# Side-chain changes in a minibinder against a VapC toxin

The target was a VapC family toxin from a type II toxin-antitoxin system of Acidobacteriota. Its binding site was a largely helical surface, with nonpolar side chains lying among charged and polar ones.

Target sequence: MILLDTHVWLWMVDDLPSLHSTVRKPIAEAADKRELFLSPISMWEISLKASRRKLDLGMPVRKWLHTAVERSRVLLAPIDVEVACECAALPTDFHGDPADRIIAATARAEGFTLVTHDKTLLQLAKRGYFRALAT

Starting minibinder, 68 residues: QDDRGFEIDPDTGEVRLPPGSFFDIVMSALQAPGPEEFSPDVRARIAAMSPDDQAALYSMVDLLRRAQ

A model of the two together, with the target as the first chain:
């Protein structure tokens, strides 16, 4: 079971062939098995950045989100009390932004492998907090 | 009963959280400036939680407010 971070999801939807094959193949396989997950926090992050003009989707955010979910075939991982508890349990020296903290907490709560290129998340995975695939 | 599936409105493309889910309550709470402005539904859902779960909810609301 694979969890995408926000940036990898944007890449996948925009230009899947640009992802390295060591990441692209596991993503495609997980999507086919209905084992590809996204946190709802990634949708919130995209909406927030688009509203602040820090991200240009070239279309209304709601239309983009709908198309992206359909095309990527992601399933949405819940943000529940367990995820909130895992956010609080992350090490005090982890300085990821709020979305990164929720994504890391989701990977821990559900036992997902996180696909990311974020060095802070990869260092947390290297410390054994969750499994990761580097892009 | 909680519907854990997300819904996409076929006419508008709107993505909706499962009503009454934990994250739906978090997002509803974020719309208020503070706890005194929570809707009756949000207040009732929070009041039904254990003290530890309430602390987890408020911690997540605070986390997300820093992102705004």
């Amino acid at each position: 079971m694979i969890l995408l971070d926000t940036h990898v999801w944007l890449w996948m939807v925009d230009d899947l062939p640009s992802l390295h094959s060591t990441v692209r193949k596991p993503i495609a396989e997980a999507a086919d098995k209905r084992e590809l997950f996204l946190s709802p926090i990634s949708m919130w992050e995209i909406s927030l950045k688009a509203s602040r003009r820090k991200l240009d989707l070239g279309m209304p955010v709601r239309k983009w989100l709908h198309t992206a979910v359909e095309r990527s075939r992601v399933l949405l991982a819940p943000i529940d009390v367990e995820v909130a508890c895992e956010c609080a349990a992350l090490p005090t020296d982890f300085h990821g932004d709020p979305a990164d903290r929720i994504i890391a907490a989701t990977a821990r709560a559900e036992g997902f492998t996180l696909v990311t290129h974020d060095k802070t998340l990869l260092q947390l995975a290297k410390r054994g907090y969750f499994r990761a695939l580097a892009t | 009963q909680d519907d854990r599936g997300f819904e996409i409105d076929p006419d508008t493309g709107e993505v909706r959280l499962p009503p009454g889910s934990f994250f739906d309550i978090v997002m509803s709470a974020l719309q208020a400036p503070g706890p005194e402005e929570f809707s009756p539904d949000v207040r009732a859902r929070i009041a039904a939680m254990s003290p530890d779960d309430q602390a987890a909810l408020y911690s997540m609301v605070d986390l997300l407010r820093r992102a705004q």

Each trial changed the best design so far, called the reference, and was compared with it. All structures and binding effects were computed, so they are predictions rather than measurements.

## Trial 1: F23→H/M60→L

Binder F23, in helix 1, rested against target P40 and I79, while M60, in helix 3, met target I79, V83, A84 and I102. Swapped into the reference, F23→H/M60→L was predicted to impair binding and was dropped. The variant could not be placed reliably on the target. Either the more polar histidine or the branched leucine may have suited this nonpolar surface poorly.

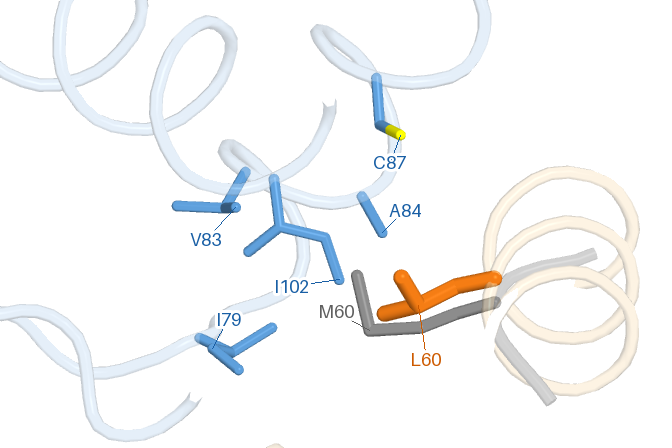
M60→L near target I79, V83, A84 and I102, with the old side chain gray, the new one orange and target residues blue. Throughout, dashed lines are the polar contacts of just the one model drawn; the text goes by what most predictions agree on, which may be fewer bonds.

## Trial 2: L17→F

Binder L17, in a loop, only grazed target P40. With L17→F, the binder was expected to bind about as well as before. The ring settled against P40, but this closer contact apparently added little, and leucine stayed.

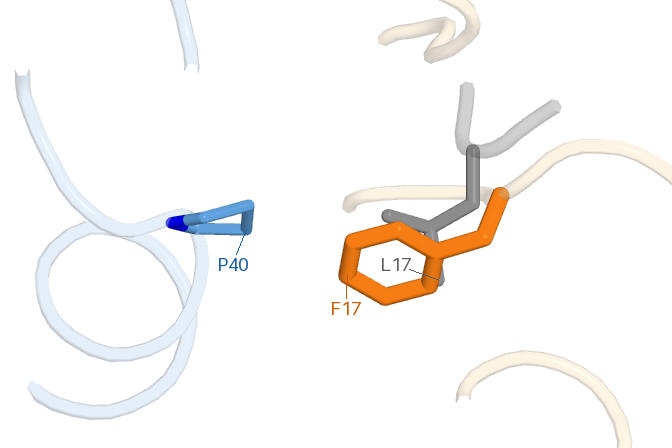
L17→F beside target P40.

## Trial 3: F6→Y/I8→E

Binder F6, in a loop, lay against target P40 and L76, and I8, in strand 1, against target H66. For the F6→Y/I8→E variant, predicted affinity stayed level, leaving the reference unchanged. Y6 kept the L76 contact, E8 sat near the like charge of target E70, and binder M60 lost touch with target I79. The changes could each have been neutral or could have offset one another.

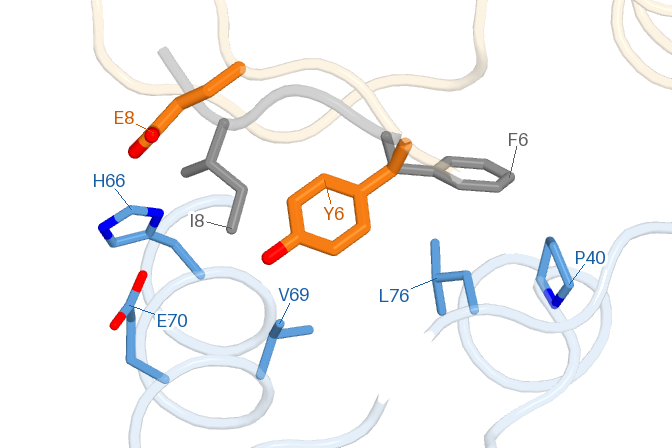
F6→Y/I8→E with target P40, H66, E70 and L76.

## Trial 4: A67→V

Binder A67, in helix 3, touched target W44 and P98, and its backbone hydrogen-bonded to target R52. Introducing A67→V weakened modelled binding, so alanine was retained. No dependable bound arrangement emerged. Valine may have been too bulky for this space, and its branched side chain also favors helices less.

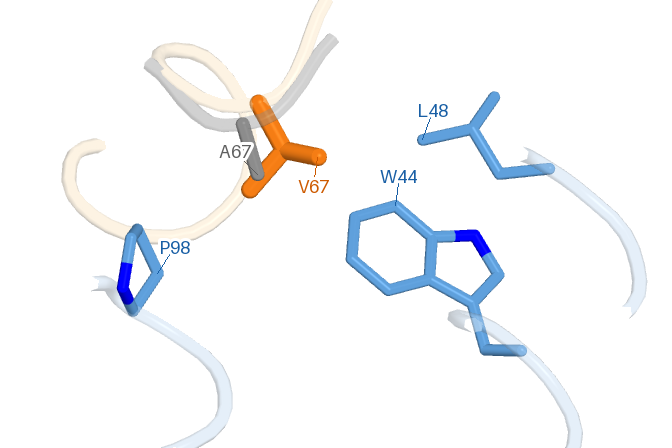
A67→V among target W44, L48 and P98.

## Trial 5: F6→L

Leucine replaced binder F6, the loop residue touching target P40 and L76. As for F6→L, the binder ended up with much the same predicted binding, and the change was not kept. L6 reached target M43, V69 and L76, while binder L17 closed onto target P40. An aliphatic side chain could apparently stand in for the ring.

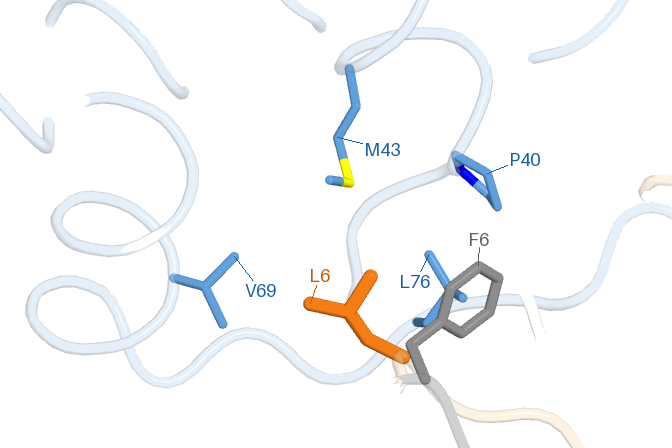
F6→L with target P40, M43, V69 and L76.

## Trial 6: F23→E/L64→I

Binder F23 contacted target P40 and I79, and L64, in helix 3, contacted target I41, W44 and I102. For F23→E/L64→I, computed affinity fell, and the pair was discarded. The bound position was uncertain. A charge on a nonpolar patch was a plausible cause, although isoleucine's different branching could also have contributed.

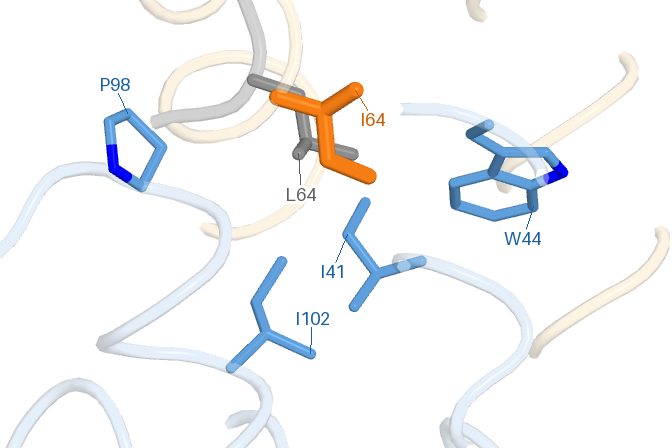
L64→I among target I41, W44, P98 and I102.

## Trial 7: G13→D

Binder G13, in strand 2, made only glancing contact with target R62 and H66. Placed in the reference, G13→D was predicted to boost binding and was carried forward. D13 formed a backbone hydrogen bond with target S47 and touched target V61. Binder F6 also gained target M43 and H66, and binder I8 gained target R62, suggesting that the benefit came partly from reseating this whole region.

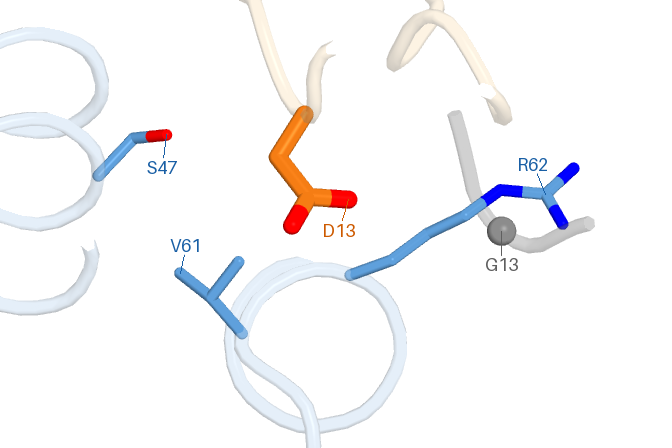
G13→D near target S47, V61 and R62, with the old binder overlaid on the new pose.

## Trial 8: L63→F

Binder L63, in helix 3, nestled against target P98, R101 and I102. With L63→F, the binder was expected to bind worse, and leucine stayed. No reliable complex was obtained to explain this, though a rigid ring may have crowded a space suited to leucine.

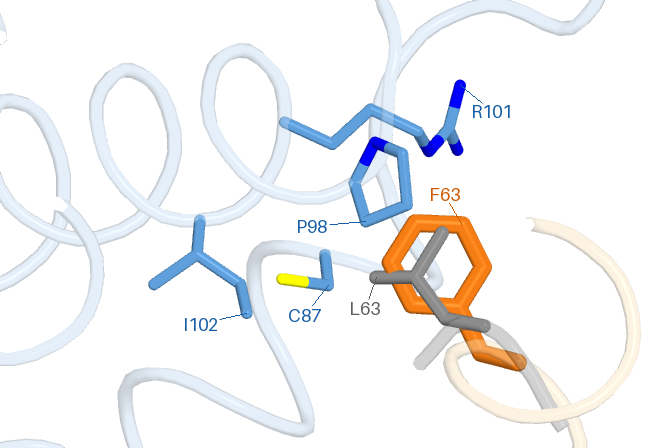
L63→F with target C87, P98, R101 and I102.

## Trial 9: L64→M

In the current reference, binder L64 leaned on target I102. For the L64→M variant, predicted affinity rose, making it the new reference. M64 reached target I41 and W44, and binder L63 gained target C87. The flexible, unbranched chain probably fitted well enough to outweigh the losses: binder M60 left target I79 and V83, and binder A67 lost its backbone hydrogen bond to target R52.

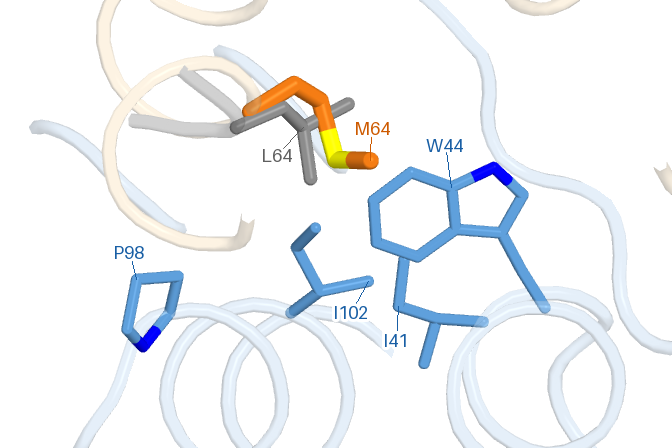
L64→M among target I41, W44, P98 and I102.

## Trial 10: D53→R

Binder D53, in helix 3, lay against target V81. Swapped into the reference, D53→R severely impaired predicted binding and was rejected. R53 still touched V81, but binder Q68 lost its contact with target W44 and its backbone hydrogen bond to target R52. The reversed charge or added length may have disturbed how the helix sat.

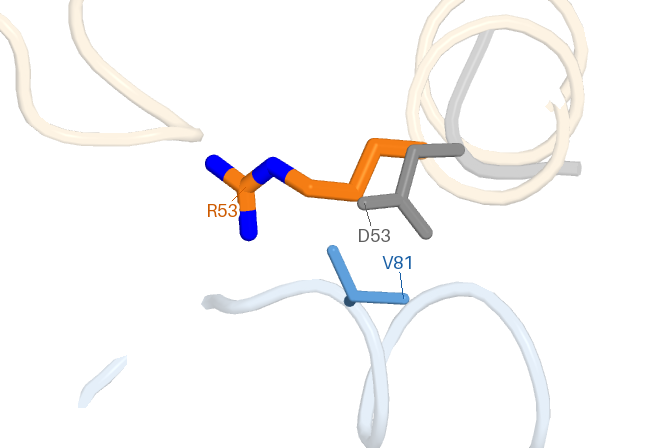
D53→R beside target V81.

## Trial 11: F6→Y

Binder F6 now contacted target M43, H66, V69 and L76. As for F6→Y on its own, the binder ended up with better modelled binding, and the change was kept. Tyrosine preserved those contacts and added a hydrogen bond to H66, which binder I8 now touched too. That bond was the likely benefit. It had not appeared in trial 3, where tyrosine came with E8 in an earlier reference.

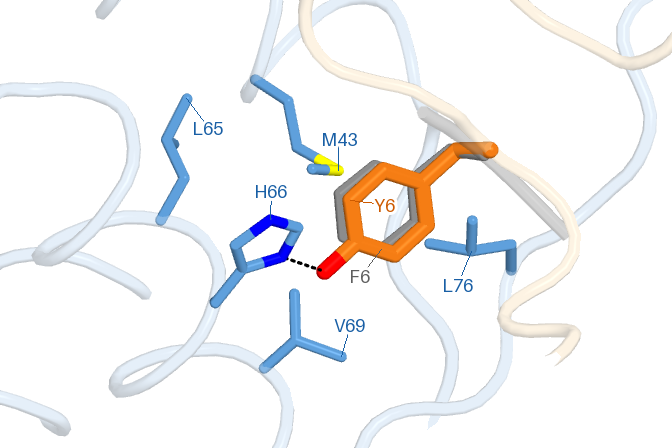
F6→Y with target M43, H66, V69 and L76.

## Trial 12: D52→E

Binder D52, in helix 3, had no lasting contact with the target. For D52→E, computed affinity stayed level, and the reference stood. E52 likewise made no stable contact, consistent with a conservative change outside the interface. Binder I8 lost a backbone hydrogen bond to target R52 at no evident cost.

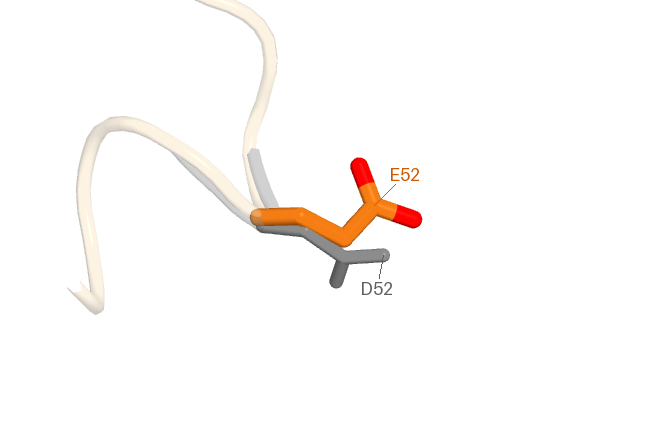
D52→E, with no target residue near enough to be drawn.

## Trial 13: L57→F/M60→F

In binder helix 3, L57 had no persistent target contact, while M60 touched target A84 and I102. Together, L57→F/M60→F boosted predicted binding, and both were carried forward. F57 remained off the interface, whereas F60 met target I79, A84, C87 and I102. Binder F23 gained target I41, and binder A56 gained target A84 and C85. Fuller filling of the nonpolar patch by F60 was a plausible explanation, but neither change was tested alone.

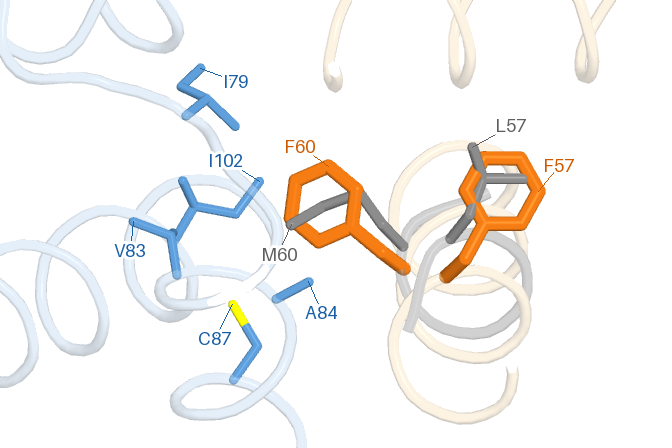
L57→F/M60→F with target I79, A84, C87 and I102.

## Trial 14: A56→Y

Binder A56, in helix 3, sat against target A84 and C85. With A56→Y, the binder was expected to bind about as well as before, so alanine remained. Tyrosine kept C85 and exchanged A84 for target V81 and A88, apparently an even trade.

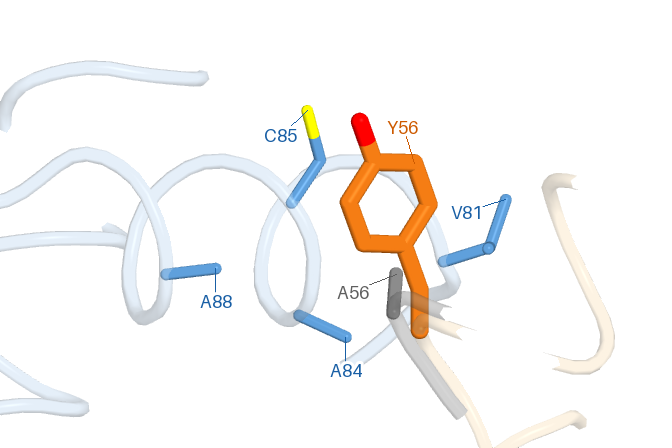
A56→Y near target V81, A84, C85 and A88.

## Trial 15: I8→Y

Binder I8, in strand 1, fitted against target R62, L65 and H66. For the I8→Y variant, predicted affinity fell sharply, and the change was dropped. Y8 kept only H66, binder Y6 lost its packing against target M43 and H66, and binder R4 lost its packing against H66.

The large ring probably displaced this region. Salt bridges appeared from binder D3 to target R34 and from binder R4 to target E70, along with a backbone hydrogen bond between R4 and target L76, but they evidently did not compensate.

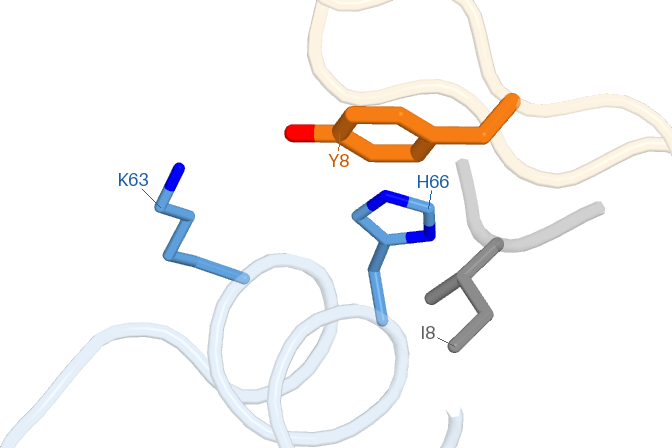
I8→Y near target K63 and H66, with the old binder overlaid on the new pose.

## Trial 16: D53→L

Leucine replaced binder D53, still beside target V81. In the reference, D53→L greatly weakened modelled binding and was rejected. L53 retained V81, while binder A56 lost target C85, a small difference that hardly explained the drop. Since arginine had also fared badly, aspartate's negative charge or short length may have mattered.

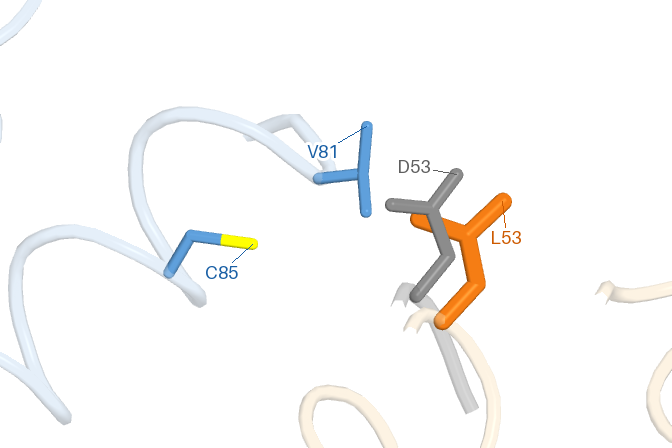
D53→L with target V81 and C85.

## Trial 17: P10→D

Binder P10, in a loop, just brushed target R62. As for P10→D, the binder ended up with weaker predicted binding, and proline stayed. D10 formed a salt bridge with R62, so the contacts did not account for the result. Proline's restraint on the loop may have been worth more than the charge pair.

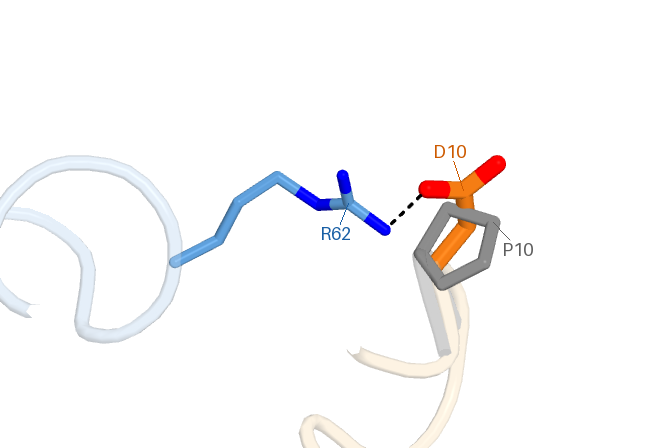
P10→D beside target R62.

## Trial 18: F23→L

Binder F23, in helix 1, now spanned target I41 and I79. For F23→L, computed affinity fell steeply, and phenylalanine was retained. L23 reached only I79, and binder V15 lost target W44. Nonpolar character alone seemed insufficient without the ring's size and shape, a reading consistent with the paired changes that put histidine or glutamate here.

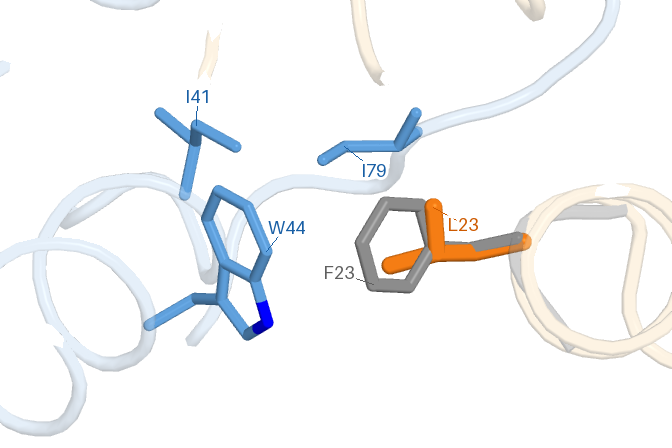
F23→L with target I41, W44 and I79.

## The final design

The best design overall came from trial 13 and carried F6→Y/G13→D/L57→F/M60→F/L64→M. It was predicted to bind far better than the starting design, and its interface was modelled with confidence.

Final sequence: QDDRGYEIDPDTDEVRLPPGSFFDIVMSALQAPGPEEFSPDVRARIAAMSPDDQAAFYSFVDLMRRAQ

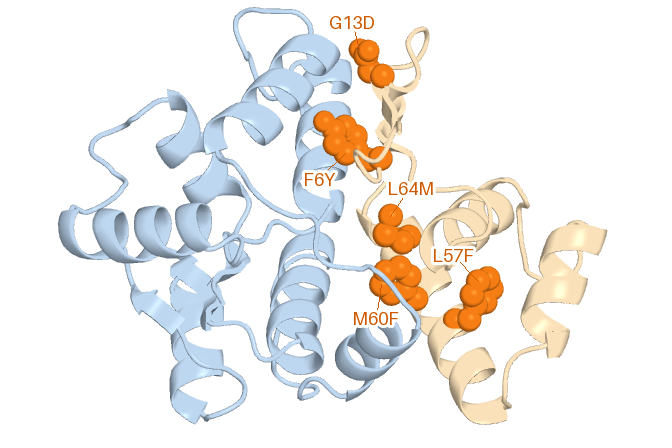
The final complex, with the target pale blue, the binder pale orange and side chains that differ from the start as orange spheres.

## What this target wants from a binder

The predictions favored closely fitted nonpolar side chains across target I41, W44, I79, A84, P98 and I102. In the binder, this meant phenylalanine at 23, leucine at 63, flexible methionine at 64 and small alanine at 67. Phenylalanine at 60 was favored too, though tested only alongside F57. Binder V15, F22 and Q68 also contacted the target but were never varied.

Around target M43, S47 and H66, the predictions preferred a hydrogen-bonding tyrosine at binder position 6, isoleucine at 8 and aspartate at 13, with proline retained at 10. Beside target V81, they strongly preferred binder D53 to arginine or leucine.

The changes to avoid, by the same predictions, were those replacements at 53, shrinking the ring at 23 to leucine, and adding bulk at 8, 63 or 67. New salt bridges did not ensure better predicted binding, which appeared to depend more on side chains fitting their sites while leaving their neighbors well seated.